The binder, a nanobody, covers a largely helical and hydrophobic surface of an HTH luxR-type domain-containing protein from Sphingomonadaceae, with all three CDR loops in contact. The complexes described here are models, and every outcome is computed from them rather than measured.

Target: MAASQVASLTPRQRDVLQGMLAGLLNKQIAFSLGISEKTVKMHRAQLMLSLQTGTTAATVRVAVEAAFAPLFTRDHK

Starting nanobody: EVQLVESGGGLVQPGGSLRLSCAASGRLRNIVMMGWYRQAPGKGRELVAGIISAGGITGYADSVKGRFTISRDNAKNTLYLQMNSLRPEDTAVYYCAFIEIGSGSIFGGDFDYWGQGTLVTVSS

Predicted structure:
Amino acid sequence: MAASQVASLTPRQRDVLQGMLAGLLNKQIAFSLGISEKTVKMHRAQLMLSLQTGTTAATVRVAVEAAFAPLFTRDHK
Amino acid sequence: EVQLVESGGGLVQPGGSLRLSCAASGRLRNIVMMGWYRQAPGKGRELVAGIISAGGITGYADSVKGRFTISRDNAKNTLYLQMNSLRPEDTAVYYCAFIEIGSGSIFGGDFDYWGQGTLVTVSS
Repeated sequence: MAASQVASLTPRQRDVLQGMLAGLLNKQIAFSLGISEKTVKMHRAQLMLSLQTGTTAATVRVAVEAAFAPLFTRDHK
Repeated sequence: EVQLVESGGGLVQPGGSLRLSCAASGRLRNIVMMGWYRQAPGKGRELVAGIISAGGITGYADSVKGRFTISRDNAKNTLYLQMNSLRPEDTAVYYCAFIEIGSGSIFGGDFDYWGQGTLVTVSS
């Protein structure tokens, strides 16, 4: 489940993932988070392994599903 | 300091339309996602529509899909919700919410900024 997969990431990995969803370049993500571009690239690689994705596009798709998961919660309980 | 102000709520008959606006003021940086939530009397707050900055990807709750349209004016940092074919069950206080990179997490519904809400009443 995409939401559970994303929840298993470290806080910093989730921050980097949110930057990818914002459409930012690695340099922009690094500036926003106060870390080096090298560290951003490392976090990107690690989060992709954790999400079991092989491309940026697949990674973003998982993140979108996780972000929109609340839209799929039925209010019938 | 960022401030969100919703407008466009009101009383409308079933089948009617309303357009909600959410104007952001203050210094906004890199917005990751914007969303509209609603809270009906005696119910919890629910996300009804969201838009992700990358590619303008939108999502809708099943209860509003096909009737509501979320959109954004990138030049003005204004978020819109066009609500058509309104039903009595759409009656709620509607809130806009924004999240910036490096702050809260969109994955847990932990948005950084929330408006004060605008009331929509759908009643004959």

Numbering is sequential along each chain, not by an antibody scheme. Mutations are always in the binder, and each mutant is made from and compared with the incumbent, the best design so far.

## Mutant 1: I101H/F107G

In CDR3, Ile101 rests against target Gly19, Leu24, Ser32 and Leu33, while Phe107 nestles among target residues including Val6, Leu17, Leu21 and Ala63. I101H/F107G is predicted to make binding much weaker. No reliable pose emerges. Removing the ring probably empties a hydrophobic pocket, though the more polar His101 may share the blame.

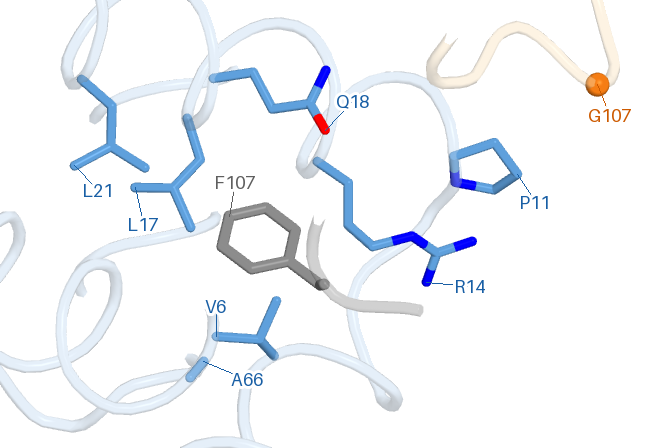
F107G laid onto the incumbent's pose near target Val6, Leu17 and Leu21, with the old side chain gray, the new one orange and target residues blue. In every panel, a dashed line is a polar contact in that particular model; the discussion ignores those that don't recur across predictions.

## Mutant 2: S53Y

Ser53 in CDR2 only grazes target Leu21 and Ala22. Applied to this binder, S53Y is predicted to be roughly neutral. Tyrosine finds no lasting contact, so its bulk apparently adds nothing. Neighboring Ala54 trades its hold on target Leu21 for packing against Ala22.

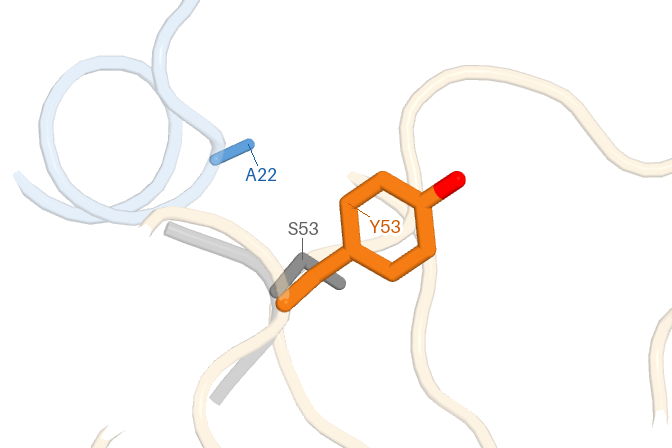
S53Y beside target Ala22.

## Mutant 3: G50R

Gly50 in CDR2 lightly brushes target Phe68. With G50R, the binder is expected to hold the target less strongly. The pose becomes uncertain, but a long, charged side chain plausibly fits poorly against this nonpolar patch.

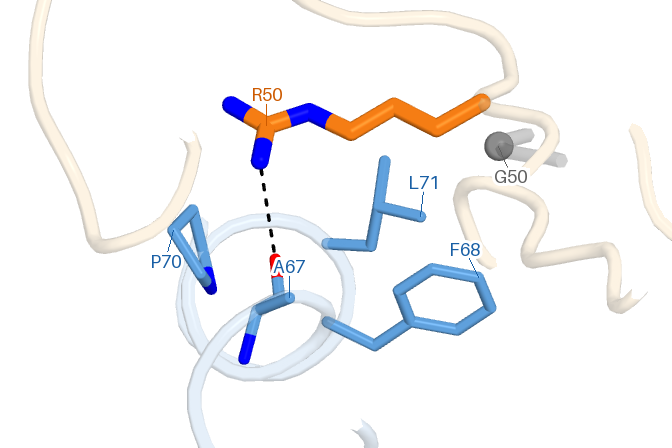
G50R near target Ala67, Phe68 and Leu71.

## Mutant 4: S53T/S105P

Ser53 skims target Leu21 and Ala22, and Ser105 in CDR3 skims target Gln18. S53T/S105P makes predicted binding weaker. There is no dependable model of the contacts. Proline may constrain CDR3 awkwardly, but its effect cannot be separated from threonine's.

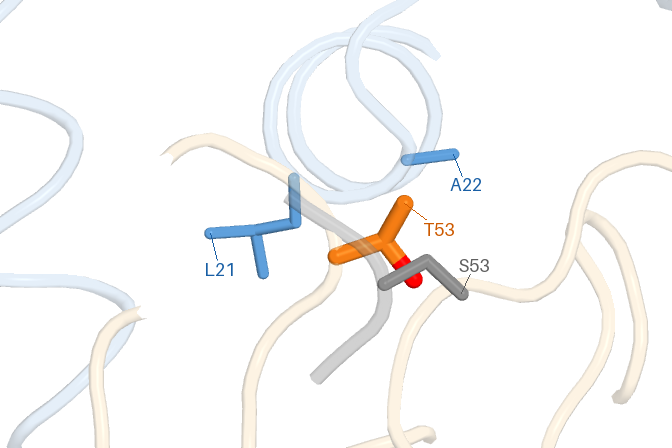
S53T beside target Leu21 and Ala22.

## Mutant 5: S53I/I101Y/I106D

Along with Ser53 and the well-packed Ile101, this changes Ile106, which lies against target Gln18 and Ala67 and hydrogen-bonds to Gln18 through its backbone. The combination is predicted to be highly detrimental. No convincing pose forms. Tyrosine could crowd position 101, and aspartate could bury a charge at 106.

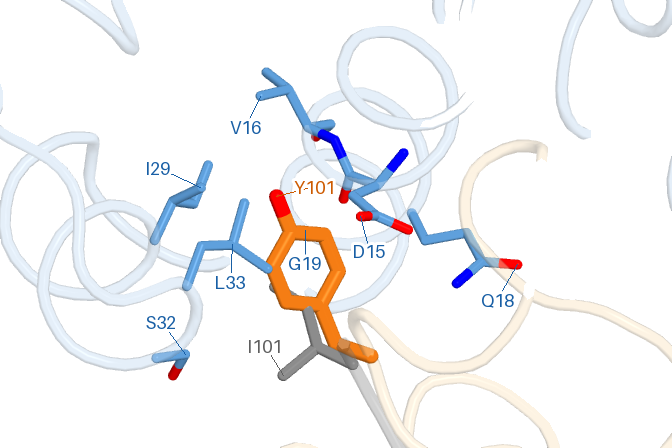
I101Y laid onto the incumbent's pose near target Gly19, Ile29, Ser32 and Leu33.

## Mutant 6: A54I

Ala54 in CDR2 touches target Leu21, and their backbones share a hydrogen bond. Given A54I, the binder is expected to bind much more strongly. Isoleucine keeps both interactions and also reaches target Gly23 and Val60. It likely fills nonpolar space that alanine leaves open, burying more surface without disturbing the backbone. This mutant becomes the incumbent.

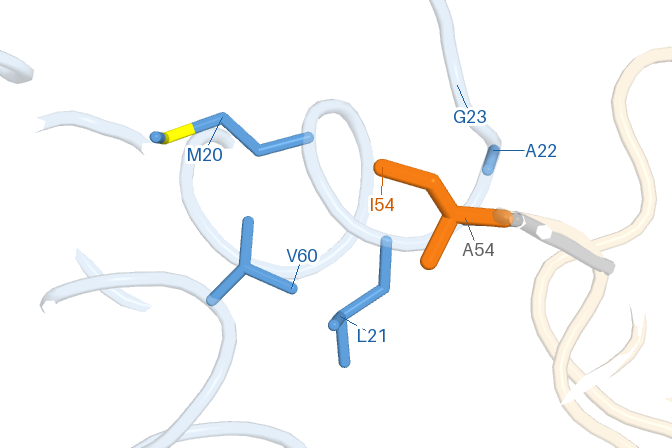
A54I among target Leu21, Gly23 and Val60.

## Mutant 7: G50A/I54S

Gly50 sits at the edge of target Phe68, and Ile54 covers target Leu21, Gly23 and Val60. G50A/I54S makes modeled binding far weaker. Ala50 now meets Phe68 and Ser54 hydrogen-bonds to the backbone of target Met20, but the Gly23 and Val60 contacts vanish, as does Asn30's hydrogen bond to target Ser32. The new polar contact probably cannot replace the lost packing, although Ala50 may also cost something.

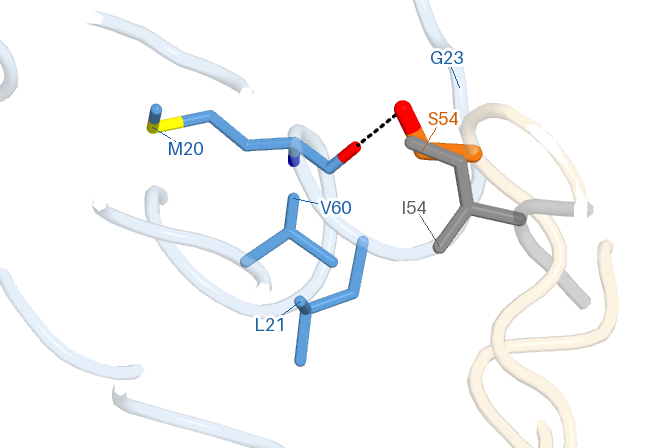
I54S near target Met20, Leu21, Gly23 and Val60.

## Mutant 8: V32E/I57V

Val32 in CDR1 leans on target Gln18 and Leu21, and Ile57 in CDR2 on target Val64. V32E/I57V is predicted to be very harmful to binding. The complex has no trustworthy pose. Forcing glutamate's charge against a leucine is a plausible cause, and shortening Ile57 may add to it.

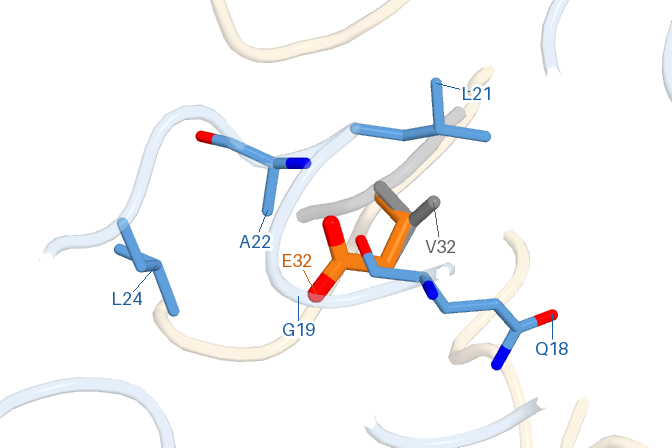
V32E laid onto the incumbent's pose near target Gln18, Leu21 and Ala22.

## Mutant 9: I101L/S105D

In the incumbent, Ile101 contacts target Gly19, Leu24, Ile29, Ser32 and Leu33, while Ser105 grazes target Arg14 and Gln18. With both mutations, the binder is expected to bind about as strongly. Asp105 forms a salt bridge with Arg14. Leu101 gains Gln18 but leaves Leu24 and Ile29, and Gly104 loses its backbone hydrogen bond to Gln18. Gains and losses may cancel.

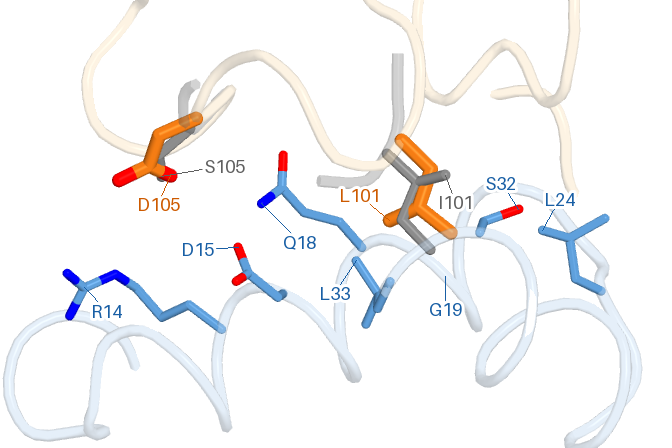
I101L/S105D with target Arg14, Gln18, Ser32 and Leu33.

## Mutant 10: M33V/G50L/I106P

Met33 in CDR1 presses on target Phe68, Gly50 brushes it, and Ile106 holds target Gln18 and Ala67. These mutations make predicted binding much weaker. With no reliable pose, the cause is open: proline lacks the backbone NH that could bond to Gln18, and the other two mutations reshape the surface facing Phe68.

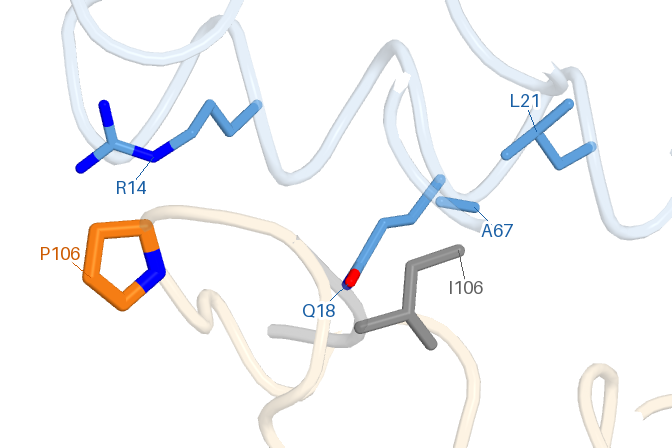
I106P laid onto the incumbent's pose near target Gln18, Leu21 and Ala67.

## Mutant 11: R29T

Arg29 in CDR1 has no persistent target contact. Applied to this binder, R29T is predicted to be detrimental. Threonine just reaches target Leu24, while Ile101 slips off target Ile29 and Leu33 and picks up Gln18. The effect seems indirect, perhaps through how the loops sit together.

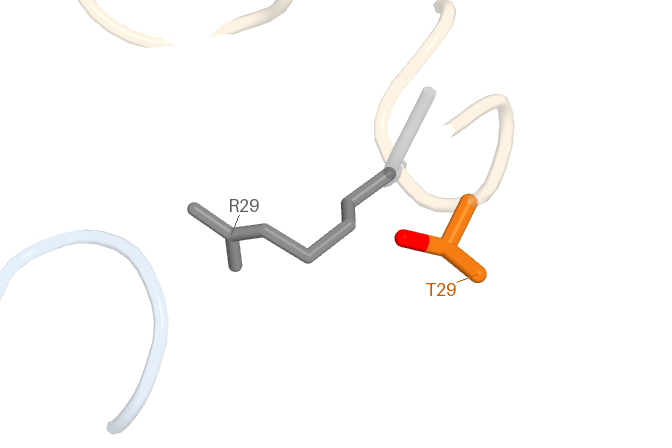
R29T, with no target residue close enough to draw.

## Mutant 12: I57L/I106L

Ile57 contacts target Val64, and Ile106 contacts target Gln18 and Ala67. Carrying I57L/I106L, the binder is expected to bind about equally well. Leu57 keeps Val64, while Leu106 gives up Gln18 and lies against target Ala66 and Ala67. Gly102 gains a backbone hydrogen bond to Gln18, which may compensate amid other small rearrangements.

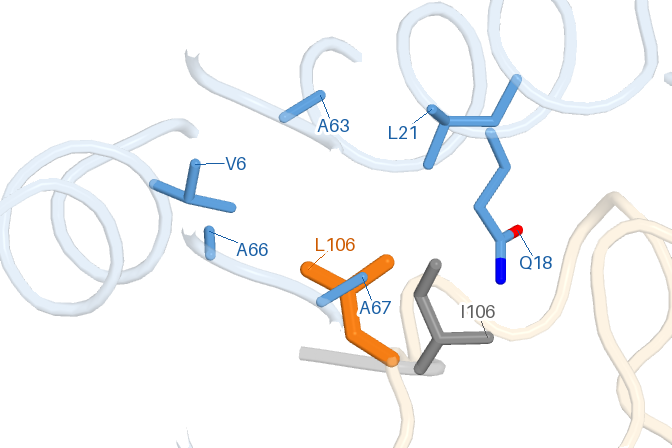
I106L near target Gln18, Ala66 and Ala67.

## Mutant 13: I101L

Ile101 spans target Gly19, Leu24, Ile29, Ser32 and Leu33. On its own, I101L makes predicted binding weaker. As in mutant 9, leucine exchanges Leu24 and Ile29 for target Gln18, and Gly104's hydrogen bond disappears. Moving the side chain's branch point seems an unfavorable trade in this version of the loop.

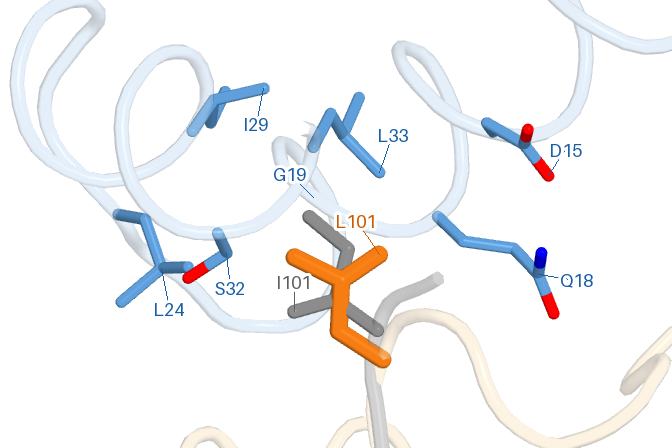
I101L near target Gln18, Leu24, Ile29 and Leu33.

## Mutant 14: S105D

Ser105 makes only glancing contact with target Arg14 and Gln18. Alone, S105D is predicted to be about neutral. The salt bridge to Arg14 forms, but the cost of stripping water from both charges may offset it. Still, comparing mutants 9 and 13 suggests that Asp105 helps when Leu101 is present.

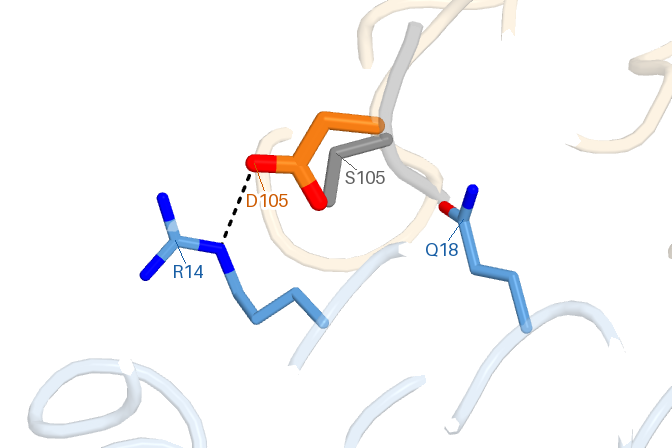
S105D beside target Arg14 and Gln18.

## Mutant 15: I99V/S105D/G108R

In CDR3, Ile99 grazes target Gln18, Ser105 grazes Arg14 and Gln18, and Gly108 has no regular contact. With all three mutations, the binder is expected to bind more strongly. Val99 remains marginal, Asp105 pairs with target Arg14, and Arg108 puts a like charge near that same arginine. These contacts do not explain the gain, since the salt bridge alone changes little. All three carry forward into the new incumbent.

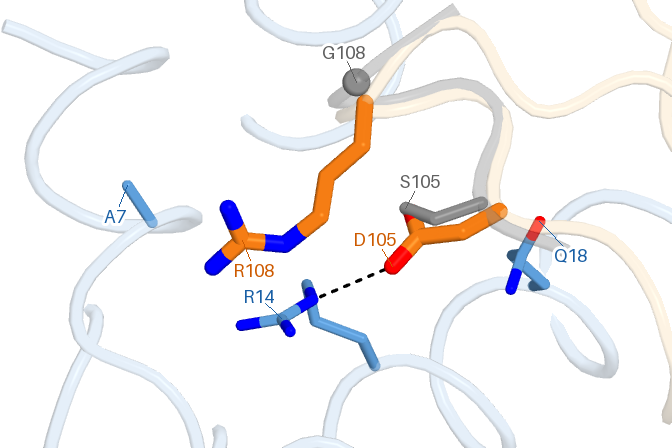
S105D and G108R near target Ala7, Arg14 and Gln18.

## Mutant 16: N30F/I54D/G102W

Asn30 in CDR1 touches target Leu24 and hydrogen-bonds to target Ser32. Ile54 covers target Leu21, Gly23 and Val60, and Gly102 in CDR3 brushes target Leu33. The mutations make modeled binding far weaker. Trp102 packs broadly and bonds to Ser32, but Phe30 cannot keep asparagine's hydrogen bond and Asp54 loses its grip altogether. A charge at this nonpolar site is a likely culprit, though untested alone.

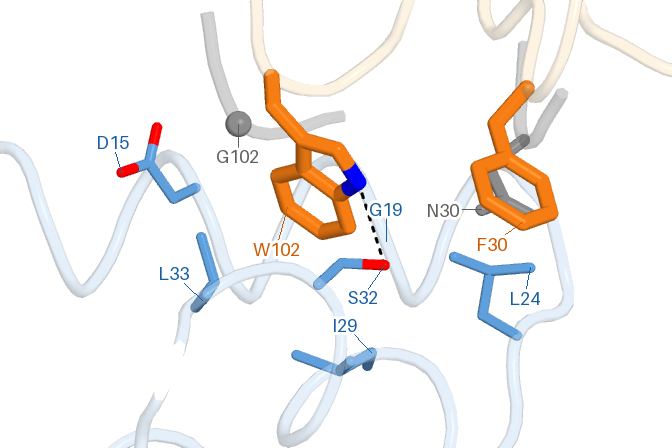
G102W and N30F near target Leu24, Ile29, Ser32 and Leu33.

## Mutant 17: I52V/G104N/R108W

Ile52 in CDR2 sits against target Leu21, Val64 and Phe68. Gly104 hydrogen-bonds to target Gln18 through its backbone, and Arg108 lies near target Arg14. This set is predicted to be strongly detrimental. Trp108 reaches target Arg14, Phe72 and His76, but Val52 retains only faint contacts and Asn104 loses the hydrogen bond. New peripheral packing apparently cannot repay losses at the center.

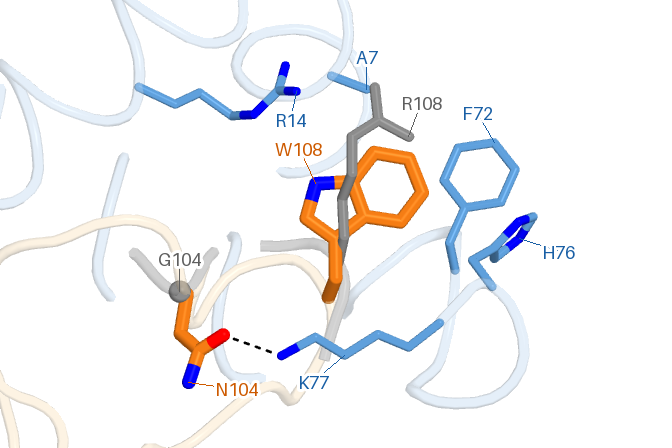
R108W and G104N near target Arg14, Phe72, His76 and Lys77.

## Mutant 18: V99A/I101L

Val99 skims target Gln18, while Ile101 still spans target Gly19, Leu24, Ile29, Ser32 and Leu33. With V99A/I101L, the binder is expected to bind more strongly. Ala99 has no lasting contact, Leu101 shifts toward Gln18 as before, Gly104's hydrogen bond goes, and Ile106 leaves target Ala67. The contacts do not account for the improvement. Since I101L alone was unfavorable earlier, the surrounding loop probably matters, perhaps because alanine makes room. This mutant becomes the incumbent.

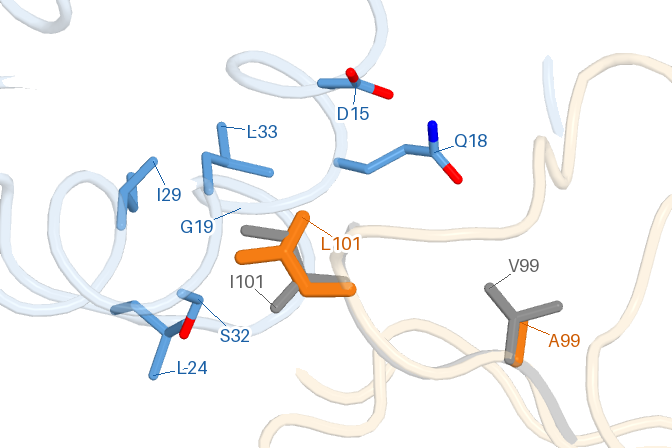
I101L/V99A near target Gln18, Gly19, Ser32 and Leu33.

## What the target wants

The best design is mutant 18, carrying A54I/I99A/I101L/S105D/G108R, and it is predicted to bind far more strongly than the start, in a confidently modeled pose.

Final nanobody: EVQLVESGGGLVQPGGSLRLSCAASGRLRNIVMMGWYRQAPGKGRELVAGIISIGGITGYADSVKGRFTISRDNAKNTLYLQMNSLRPEDTAVYYCAFAELGSGDIFRGDFDYWGQGTLVTVSS

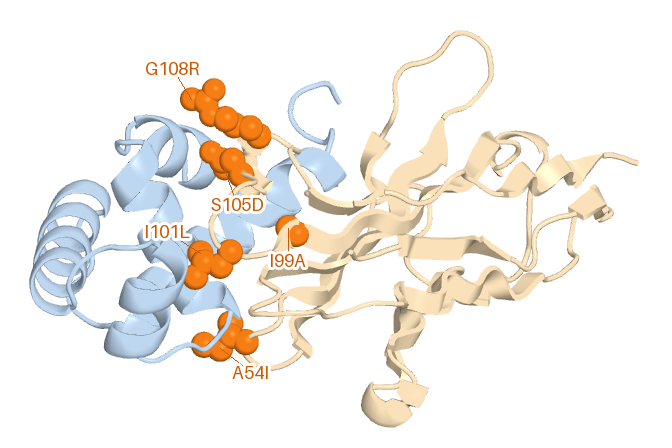
The final complex, with the target pale blue, the binder pale orange and side chains that differ from the start as orange spheres.

The predictions favor close hydrophobic packing around target Leu21. The clearest evidence is for isoleucine at binder position 54, reaching target Gly23 and Val60. They also favor keeping the aromatic Phe107 in its pocket, Ile52 and Met33 against target Phe68, and aliphatic side chains at 32, 57, 101 and 106, though most of these were changed only in combination.

Polar contacts to retain include Asn30 with target Ser32 and the backbone hydrogen bonds to target Leu21 and Gln18. Asp105, paired with target Arg14, is favored only in company, and Ala99, Leu101 and Arg108 are likewise best kept as a set with it.

The predictions argue against arginine at 50 and threonine at 29. Less directly, they discourage acidic residues at 32, 54 or 106, proline at 105 or 106, and smaller side chains at 52, 54 or 107. Added bulk or a new salt bridge does not by itself ensure stronger predicted binding, so each mutation needs judging in the loop that will carry it.